Mutations in a nanobody modeled against an Acinetobacter Imm33 domain protein

The target was an immunity protein Imm33 domain-containing protein from Acinetobacter.

Target sequence: MKSYQLSPTQIQTLVPHMGSCIASGMITVQGLKVAYMYREEAQSSDESGWVFLSGEEGDDYIEDPENLGFYEVNVIANYDADIIAYLNAPAGSHFARNEQGVFERIDFEAMDLE

Starting nanobody, numbered sequentially: EVQLVESGGGLVQPGGSLRLSCAASGFTVEDATMSWVRQAPGKGLEWIGRIFELGGISYNPSLKSLVTISRDNSKNTLYLQMNSLRAEDTATYYCARHSVGNARRGLFDREMDYWGQGTTVTVSS

Computed backbone of the complex, before any changes:
């Protein structure tokens, strides 16, 4: 059983209508902040298209399906509220934290996470 | 070994209610995103809804008023409550576990990697 950093009773409603996302267990289980986030085109009506990563994921971590999960975007906003200001960005948007810890738009090819 | 076993299907009258169960083994159902899916005779698969890690449930809008998904973590079991059943709800009902696959750099695939064998619901007078 995963030891999530936040319990369901600790999740507050911050962004109730954003739908679901993919996120790394490094955020939800290890408690790291989001360092990379990007929005893909949604594949179903309940998806936002967002993907959230800590920046510490290696290839082996990403390849293990137990290390990534599906969450409501609201859940990830509880782990890192700094994402909230960017959630309305269109599909194709990519953001990474700069050295000051502030998200800025980046090119897809520049991240080599794609 | 990951296994999913559906149960609770059978014959039910129109207007009736039924609760289906999906017993999971080989993983903790609370730690996974799980879906219910159905297939009517001669039709394709129809997604009913899913329950996410750390809570949250999303339903097919056309079925939202008829169904409720829940889980009992102490029994490692997912449930589908169906109400006001109609003949068109006759189908085989499956539970499935979602998995995030790495389709390519920065693109993740959304898969259902394990399925149960299904339980059949027949709504008939």
């Amino acid at each position: 059983m995963k030891s999530y950093q936040l319990s369901p009773t600790q999740i507050q409603t911050l962004v109730p209508h954003m739908g679901s996302c993919i996120a790394s267990g490094m955020i939800t289980v290890q408690g790291l902040k989001v360092a990379y986030m990007y929005r893909e085109e949604a594949q179903s009506s309940d998806e936002s298209g967002w993907v959230f990563l800590s920046g510490e994921e290696g290839d082996d971590y990403i390849e293990d399906p137990e290390n990534l999960g599906f969450y409501e975007v609201n859940v990830i906003a509880n782990y890192d509220a700094d994402i909230i200001a960017y959630l309305n960005a269109p599909a194709g948007s990519h953001f990474a934290r700069n050295e000051q810890g502030v998200f800025e738009r980046i090119d897809f090819e520049a991240m080599d996470l794609e | 070994e990951v296994q999913l076993v559906e149960s609770g299907g059978g014959l039910v009258q129109p207007g009736g209610s039924l609760r289906l169960s999906c017993a999971a083994s080989g993983f903790t159902v609370e730690d996974a995103t799980m879906s219910w899916v159905r297939q009517a005779p001669g039709k394709g698969l129809e997604w009913i809804g899913r329950i996410f890690e750390l809570g949250g449930i999303s339903y097919n809008p056309s079925l939202k008023s008829l169904v409720t998904i829940s889980r009992d973590n102490s029994k490692n079991t997912l449930y589908l409550q169906m109400n006001s059943l109609r003949a068109e709800d006759t189908a085989t009902y499956y539970c499935a576990r979602h998995s995030v696959g790495n389709a390519r750099r920065g693109l993740f695939d959304r898969e259902m990697d394990y399925w149960g064998q299904g339980t059949t619901v027949t709504v008939s007078s």

All structures were computed, so every effect on binding should be read as a prediction rather than a measurement.

The first design carried Glu53Arg/Asn102Ser. In CDR2, Glu53 had formed a salt bridge with target Lys2 and hydrogen bonds with Tyr4 and Tyr71; Asn102 in CDR3 had only grazed the target. Predicted binding was far weaker, and the starting nanobody remained the running best. No reliable pose emerged, possibly because arginine repelled target Lys2.

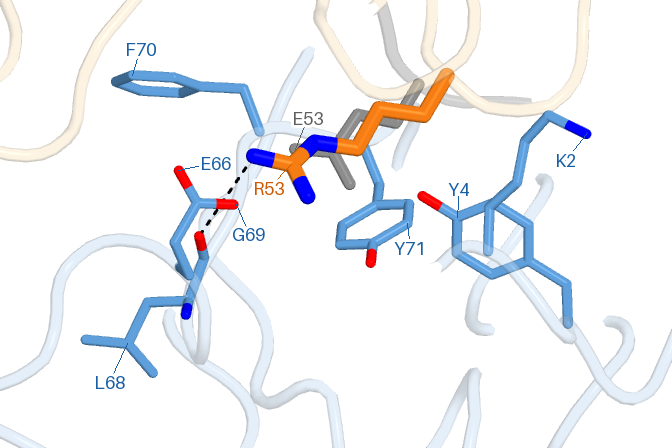
Glu53Arg near target Lys2, Tyr4 and Tyr71, with the old side chain gray, the new one orange and target residues blue. Only one of the repeated predictions is pictured each time, with dashes for its possible hydrogen bonds; a bond that most other predictions lack is treated as absent in the text.

Phe52Tyr/Ser58Asp altered CDR2, where Phe52 had rested on target Ser20 and Phe70 and Ser58 had hydrogen-bonded to target Asp46. Computed binding went down. Tyr52 extended its contacts, but Asp58 lay near target Asp46 and Glu72, suggesting charge repulsion.

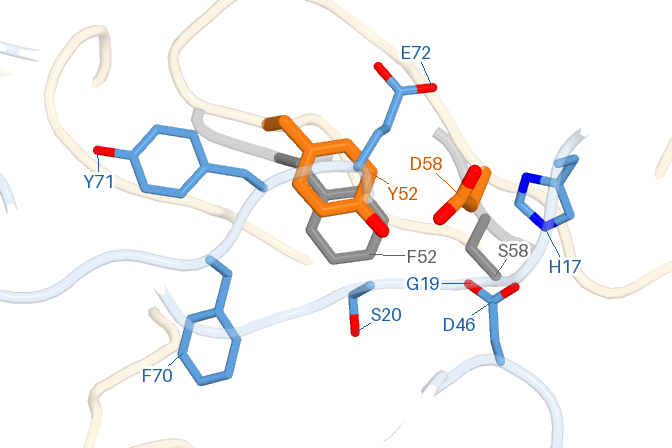
Phe52Tyr/Ser58Asp with target Ser20, Asp46, Phe70 and Glu72.

Asp31Tyr/Arg110Tyr came next. Asp31 in CDR1 had contacted target Met1 and Lys2, and Arg110 in CDR3 had formed salt bridges with target Glu40 and Glu47. The design was predicted to bind worse. Tyr31 reached target Tyr4 and Tyr110 hydrogen-bonded to target Ser20, probably too little to replace the salt bridges.

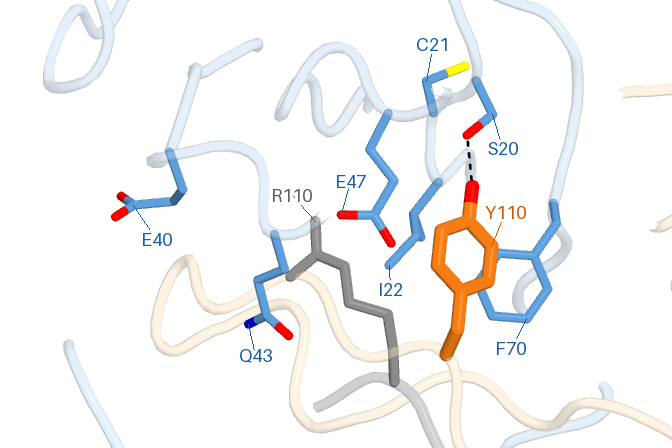
Arg110Tyr with target Ser20, Glu40, Glu47 and Phe70.

Leu54Ile/Arg104Met replaced a CDR2 leucine lying against target Tyr4, Pro8, Tyr71, Val75 and Tyr79, and a CDR3 arginine without lasting contacts. Computed binding went up, making this the running best. Ile54 kept those neighbors and added target Ile11 and Thr28, while Met104 stayed unengaged. Isoleucine's branching may have fitted this largely hydrophobic pocket better, although neither mutation was tested alone.

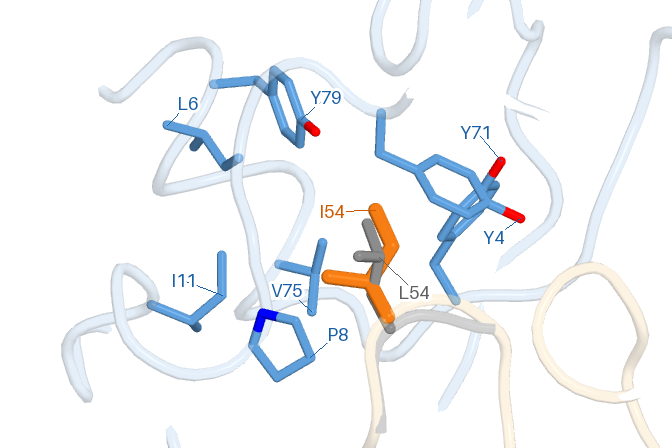
Leu54Ile among target Tyr4, Pro8, Ile11 and Tyr71.

In Ala103Glu/Phe108Ile, both in CDR3, the alanine had brushed target Ile62 and the phenylalanine had covered target Ile22, Val51 and Leu68. Predicted binding was much weaker. Ile108 no longer reached target Leu68, and hydrogen bonds to target Tyr38 and Phe70 disappeared elsewhere. The smaller side chain may have underfilled this patch.

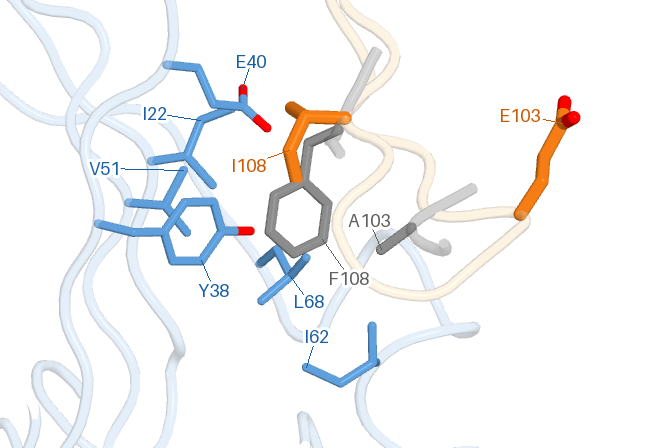
Ala103Glu/Phe108Ile with target Ile22, Val51, Ile62 and Leu68.

Asp31Trp/Val100Ile changed the aspartate beside target Met1 and Lys2, and a CDR3 valine touching target Ile22, Leu68, Gly69 and Phe70. This design was predicted to bind better, and both mutations were carried forward. Trp31 added target Tyr4, Ile100 kept the valine's partners, and binder Arg50 gained bonds to target Ser44 and Glu47. Either larger side chain could have buried more nonpolar surface.

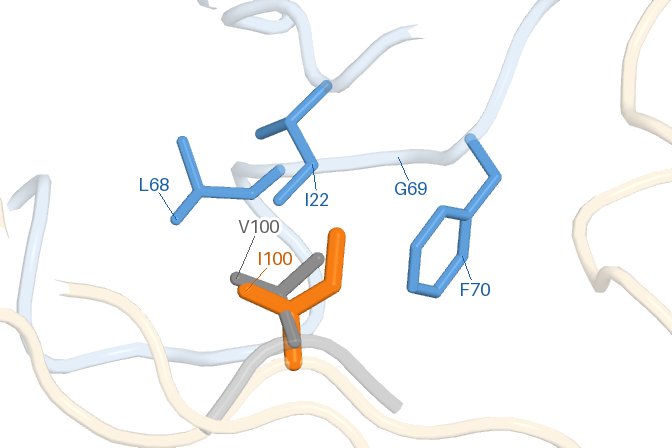
Val100Ile against target Ile22, Leu68, Gly69 and Phe70.

Ile54Arg/Ile100Arg substituted the isoleucines facing the target's Tyr71 pocket and Ile22 patch. Computed binding fell sharply. The nanobody could not be placed with confidence, plausibly reflecting the cost of burying charges in hydrophobic sites.

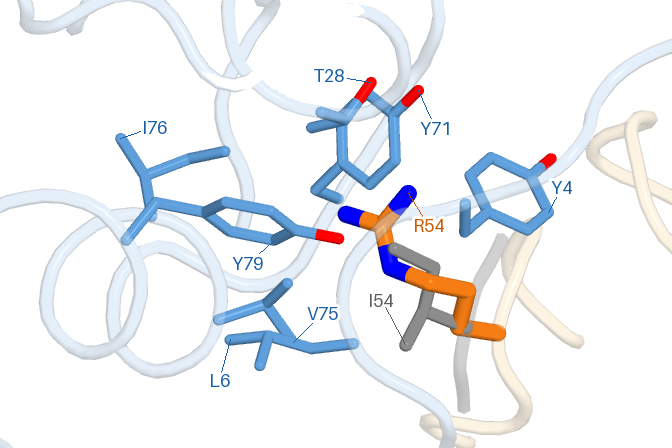
Ile54Arg, overlaid on the earlier pose, near target Tyr4, Tyr71, Val75 and Tyr79.

Ser58Thr/Arg105Tyr exchanged the serine bonded to target Asp46 and a CDR3 arginine paired with target Asp112. Predicted binding was weaker. Thr58 preserved the hydrogen bond, but Tyr105 found no stable partner, pointing to the lost salt bridge as the likelier cause.

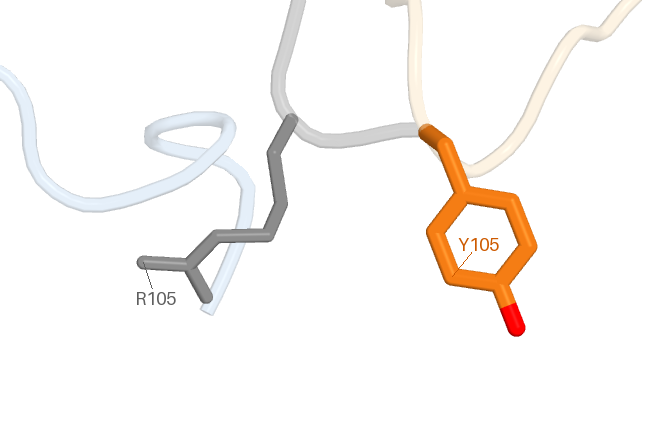
Arg105Tyr, with the earlier binder overlaid on the new pose.

Leu107Val/Arg110Leu modified CDR3. Leu107 had skimmed target Tyr38 and Glu40, whereas Arg110 had paired with target Glu40 and Glu47. The design was predicted to bind far worse. Val107 remained peripheral and Leu110 touched only target Phe70, presumably leaving the acidic patch without a needed countercharge.

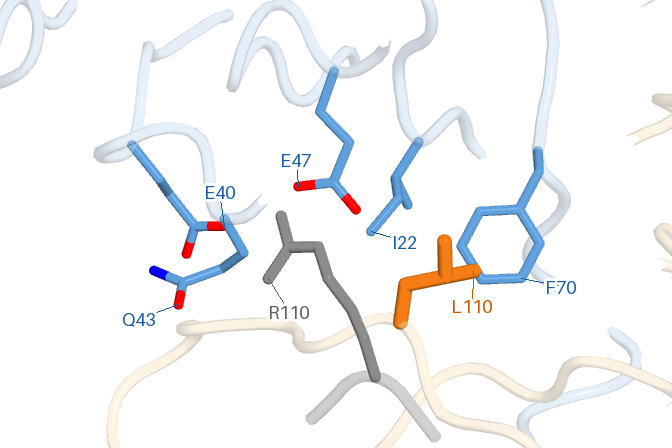
Arg110Leu with target Glu40, Glu47 and Phe70.

Gly55Phe/Ile100Val enlarged a CDR2 glycine that had grazed target Glu72 and shortened the isoleucine on the target's Ile22 patch. Computed binding went down steeply. Phe55 met target Pro8 and Ile11, and Val100 lost target Gly69. These contacts did not explain so large a drop; the loop may have needed glycine's backbone freedom.

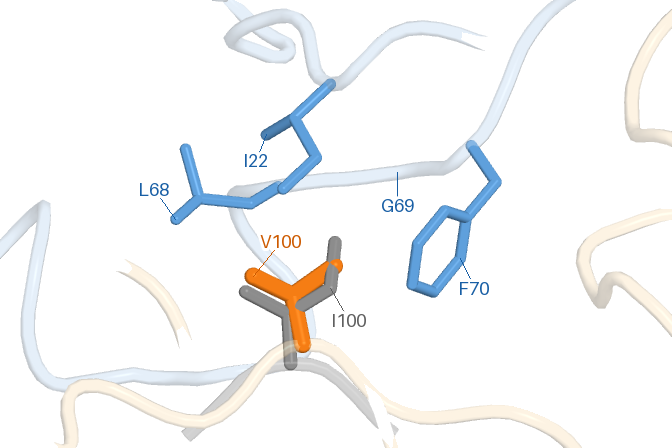
Ile100Val beside target Ile22, Leu68, Gly69 and Phe70.

Before Arg50His/Ser99Tyr, Arg50 in CDR2 had bonded to target Ser44, Asp46 and Glu47, and Ser99 in CDR3 had lightly touched target Pro65 and Phe70. Predicted binding became far weaker. His50 made only a hydrogen bond to target Asp46, Tyr99 added little, and binder Arg110 traded target Glu40 for Asp46. Short and mostly neutral, histidine probably suited this acidic loop poorly.

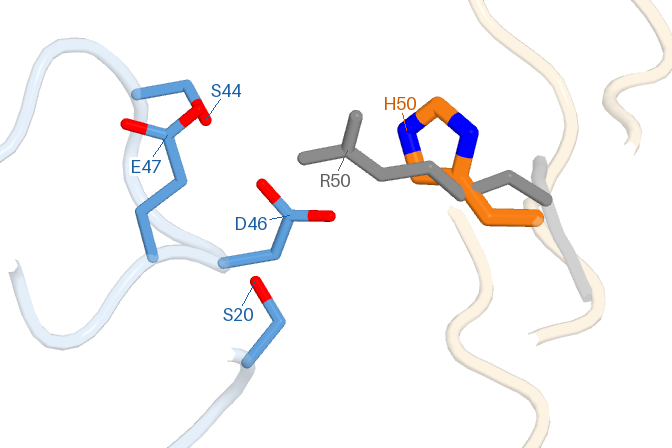
Arg50His with target Ser44, Asp46 and Glu47.

Phe52His/Ile54Trp replaced the ring on target Ser20 and Phe70 and the isoleucine in the target's Tyr71 pocket. The result was a large fall in computed binding. No dependable pose was found; tryptophan may have been too bulky, or histidine too polar.

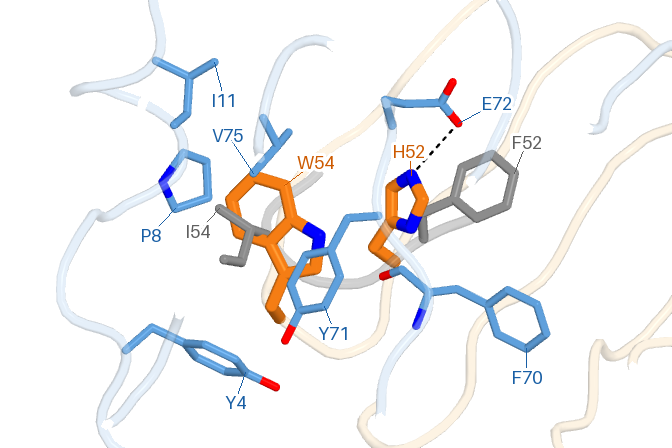
Phe52His/Ile54Trp near target Tyr4, Pro8, Phe70 and Tyr71.

Phe52Gln/Gly106Phe changed the same ring and a CDR3 glycine whose backbone had bonded to target Tyr38. The design was predicted to bind worse. Gln52 hydrogen-bonded to target Glu72, and Phe106 kept the backbone bond while reaching target Leu53, Ile62, Met111 and Leu113. Losing the ring at position 52, or binder Arg50's links to target Ser44 and Glu47, may have outweighed these gains.

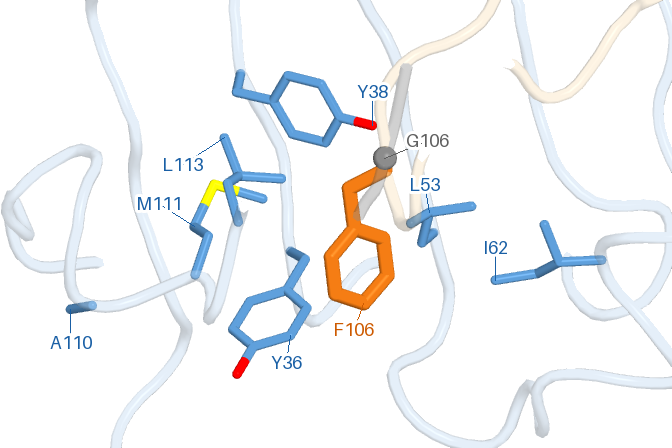
Gly106Phe among target Tyr38, Leu53, Ile62, Met111 and Leu113.

Arg50Lys/Phe108Leu substituted the arginine spanning target Ser44, Asp46 and Glu47 and the ring covering target Ile22, Val51, Ile62 and Leu68. Computed binding decreased. Lys50 held only target Asp46, and Leu108 lay only against target Ile22, though its backbone bonded to target Glu40 and Gln43. Preserving charge and hydrophobicity was apparently insufficient without the original shapes.

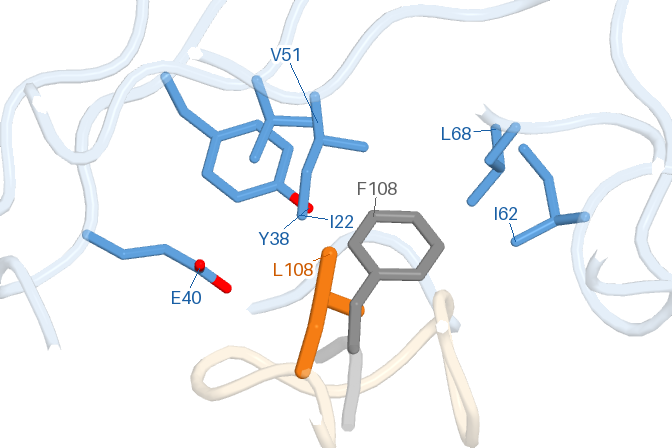
Phe108Leu with target Ile22, Val51, Ile62 and Leu68.

Arg50Lys/Arg110Tyr altered both arginines facing target Glu40, Asp46 and Glu47. Predicted binding was much weaker. The pose was uncertain, perhaps because too little charge pairing remained to orient the nanobody.

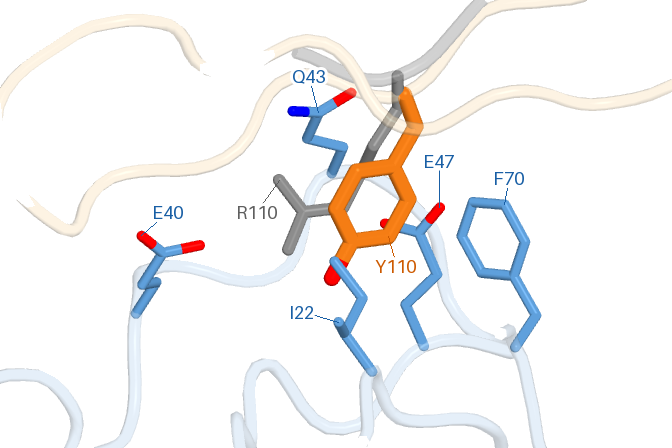
Arg110Tyr near target Glu40, Gln43 and Glu47.

Asn102Pro/Leu107Ile changed CDR3 residues that had only brushed the target, the first at Ile62 and the second at Tyr38 and Glu40. Predicted binding was stronger, and this became the running best. Pro102 made no lasting contact, and Ile107 grazed target Glu40 and Gln43. The contacts did not explain the gain, though proline might have stiffened the loop.

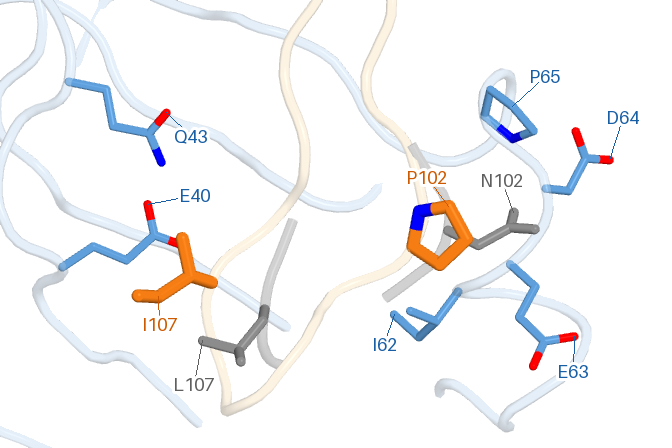
Asn102Pro/Leu107Ile with target Glu40, Gln43 and Ile62.

Phe52Glu/Gly106Ser again replaced the ring on target Ser20 and Phe70 and the glycine bonded to target Tyr38. Computed binding dropped greatly. Glu52 hydrogen-bonded to target Ser20 and Ser106 kept the backbone bond, but binder Arg50 and Ser58 lost bonds to the acidic loop. The added negative charge may have disturbed that network.

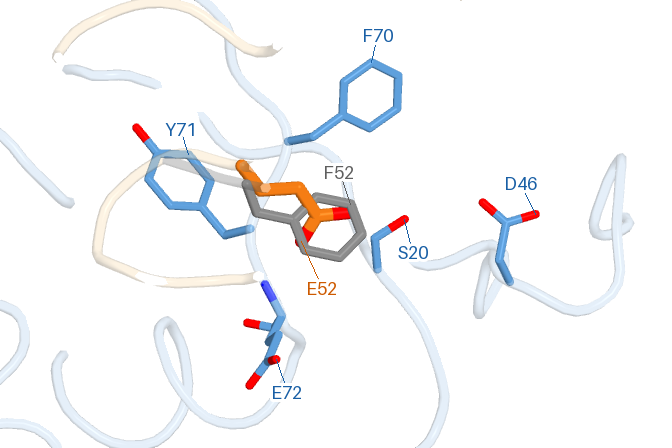
Phe52Glu with target Ser20, Asp46, Phe70 and Glu72.

Glu53Tyr/Arg110Tyr exchanged the glutamate paired with target Lys2 and the arginine paired with target Glu40 and Glu47. The design was predicted to bind much worse. No convincing pose resulted, consistent with removing salt bridges at two sites.

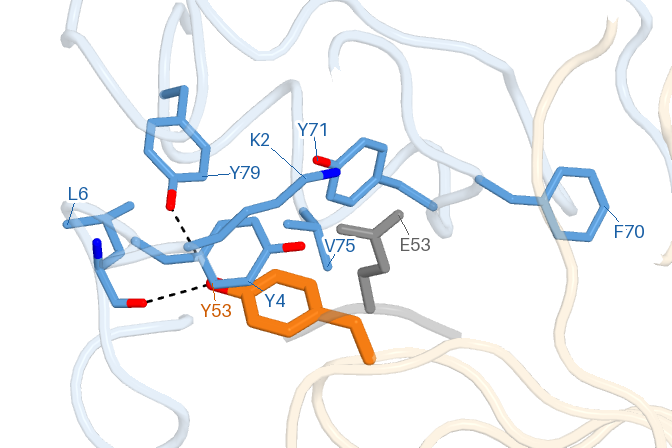
Glu53Tyr near target Lys2, Tyr4 and Tyr71.

The best design overall carried Asp31Trp/Leu54Ile/Val100Ile/Asn102Pro/Arg104Met/Leu107Ile and was predicted to bind far better than the starting nanobody.

Final sequence: EVQLVESGGGLVQPGGSLRLSCAASGFTVEWATMSWVRQAPGKGLEWIGRIFEIGGISYNPSLKSLVTISRDNSKNTLYLQMNSLRAEDTATYYCARHSIGPAMRGIFDREMDYWGQGTTVTVSS

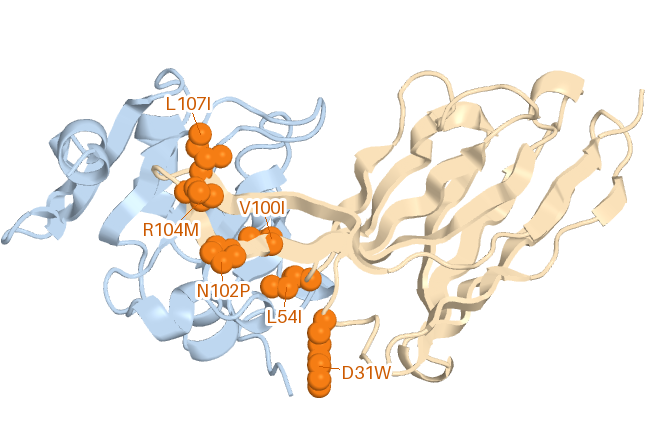
The final complex, with the target pale blue, the binder pale orange and mutated side chains as orange spheres.

Although paired mutations left individual contributions uncertain, the predictions favored closely fitted hydrophobic side chains on the binder: Ile54 in the target's Tyr71 pocket, Phe52 and Ile100 around target Phe70, Phe108 over target Val51 and Leu68, and Trp31 at the target's N terminus. They also favored complementary polar groups, with binder Arg50, Ser58 and Arg110 facing the acidic loop and binder Glu53 facing target Lys2. Pro102 and Ile107 were accommodated at the binder's periphery. The changes to avoid, according to the predictions, were removing salt bridges, adding acids at binder positions 52 or 58, putting charge at 54 and 100 or large rings at 54 or 55, and shrinking the ring at 108.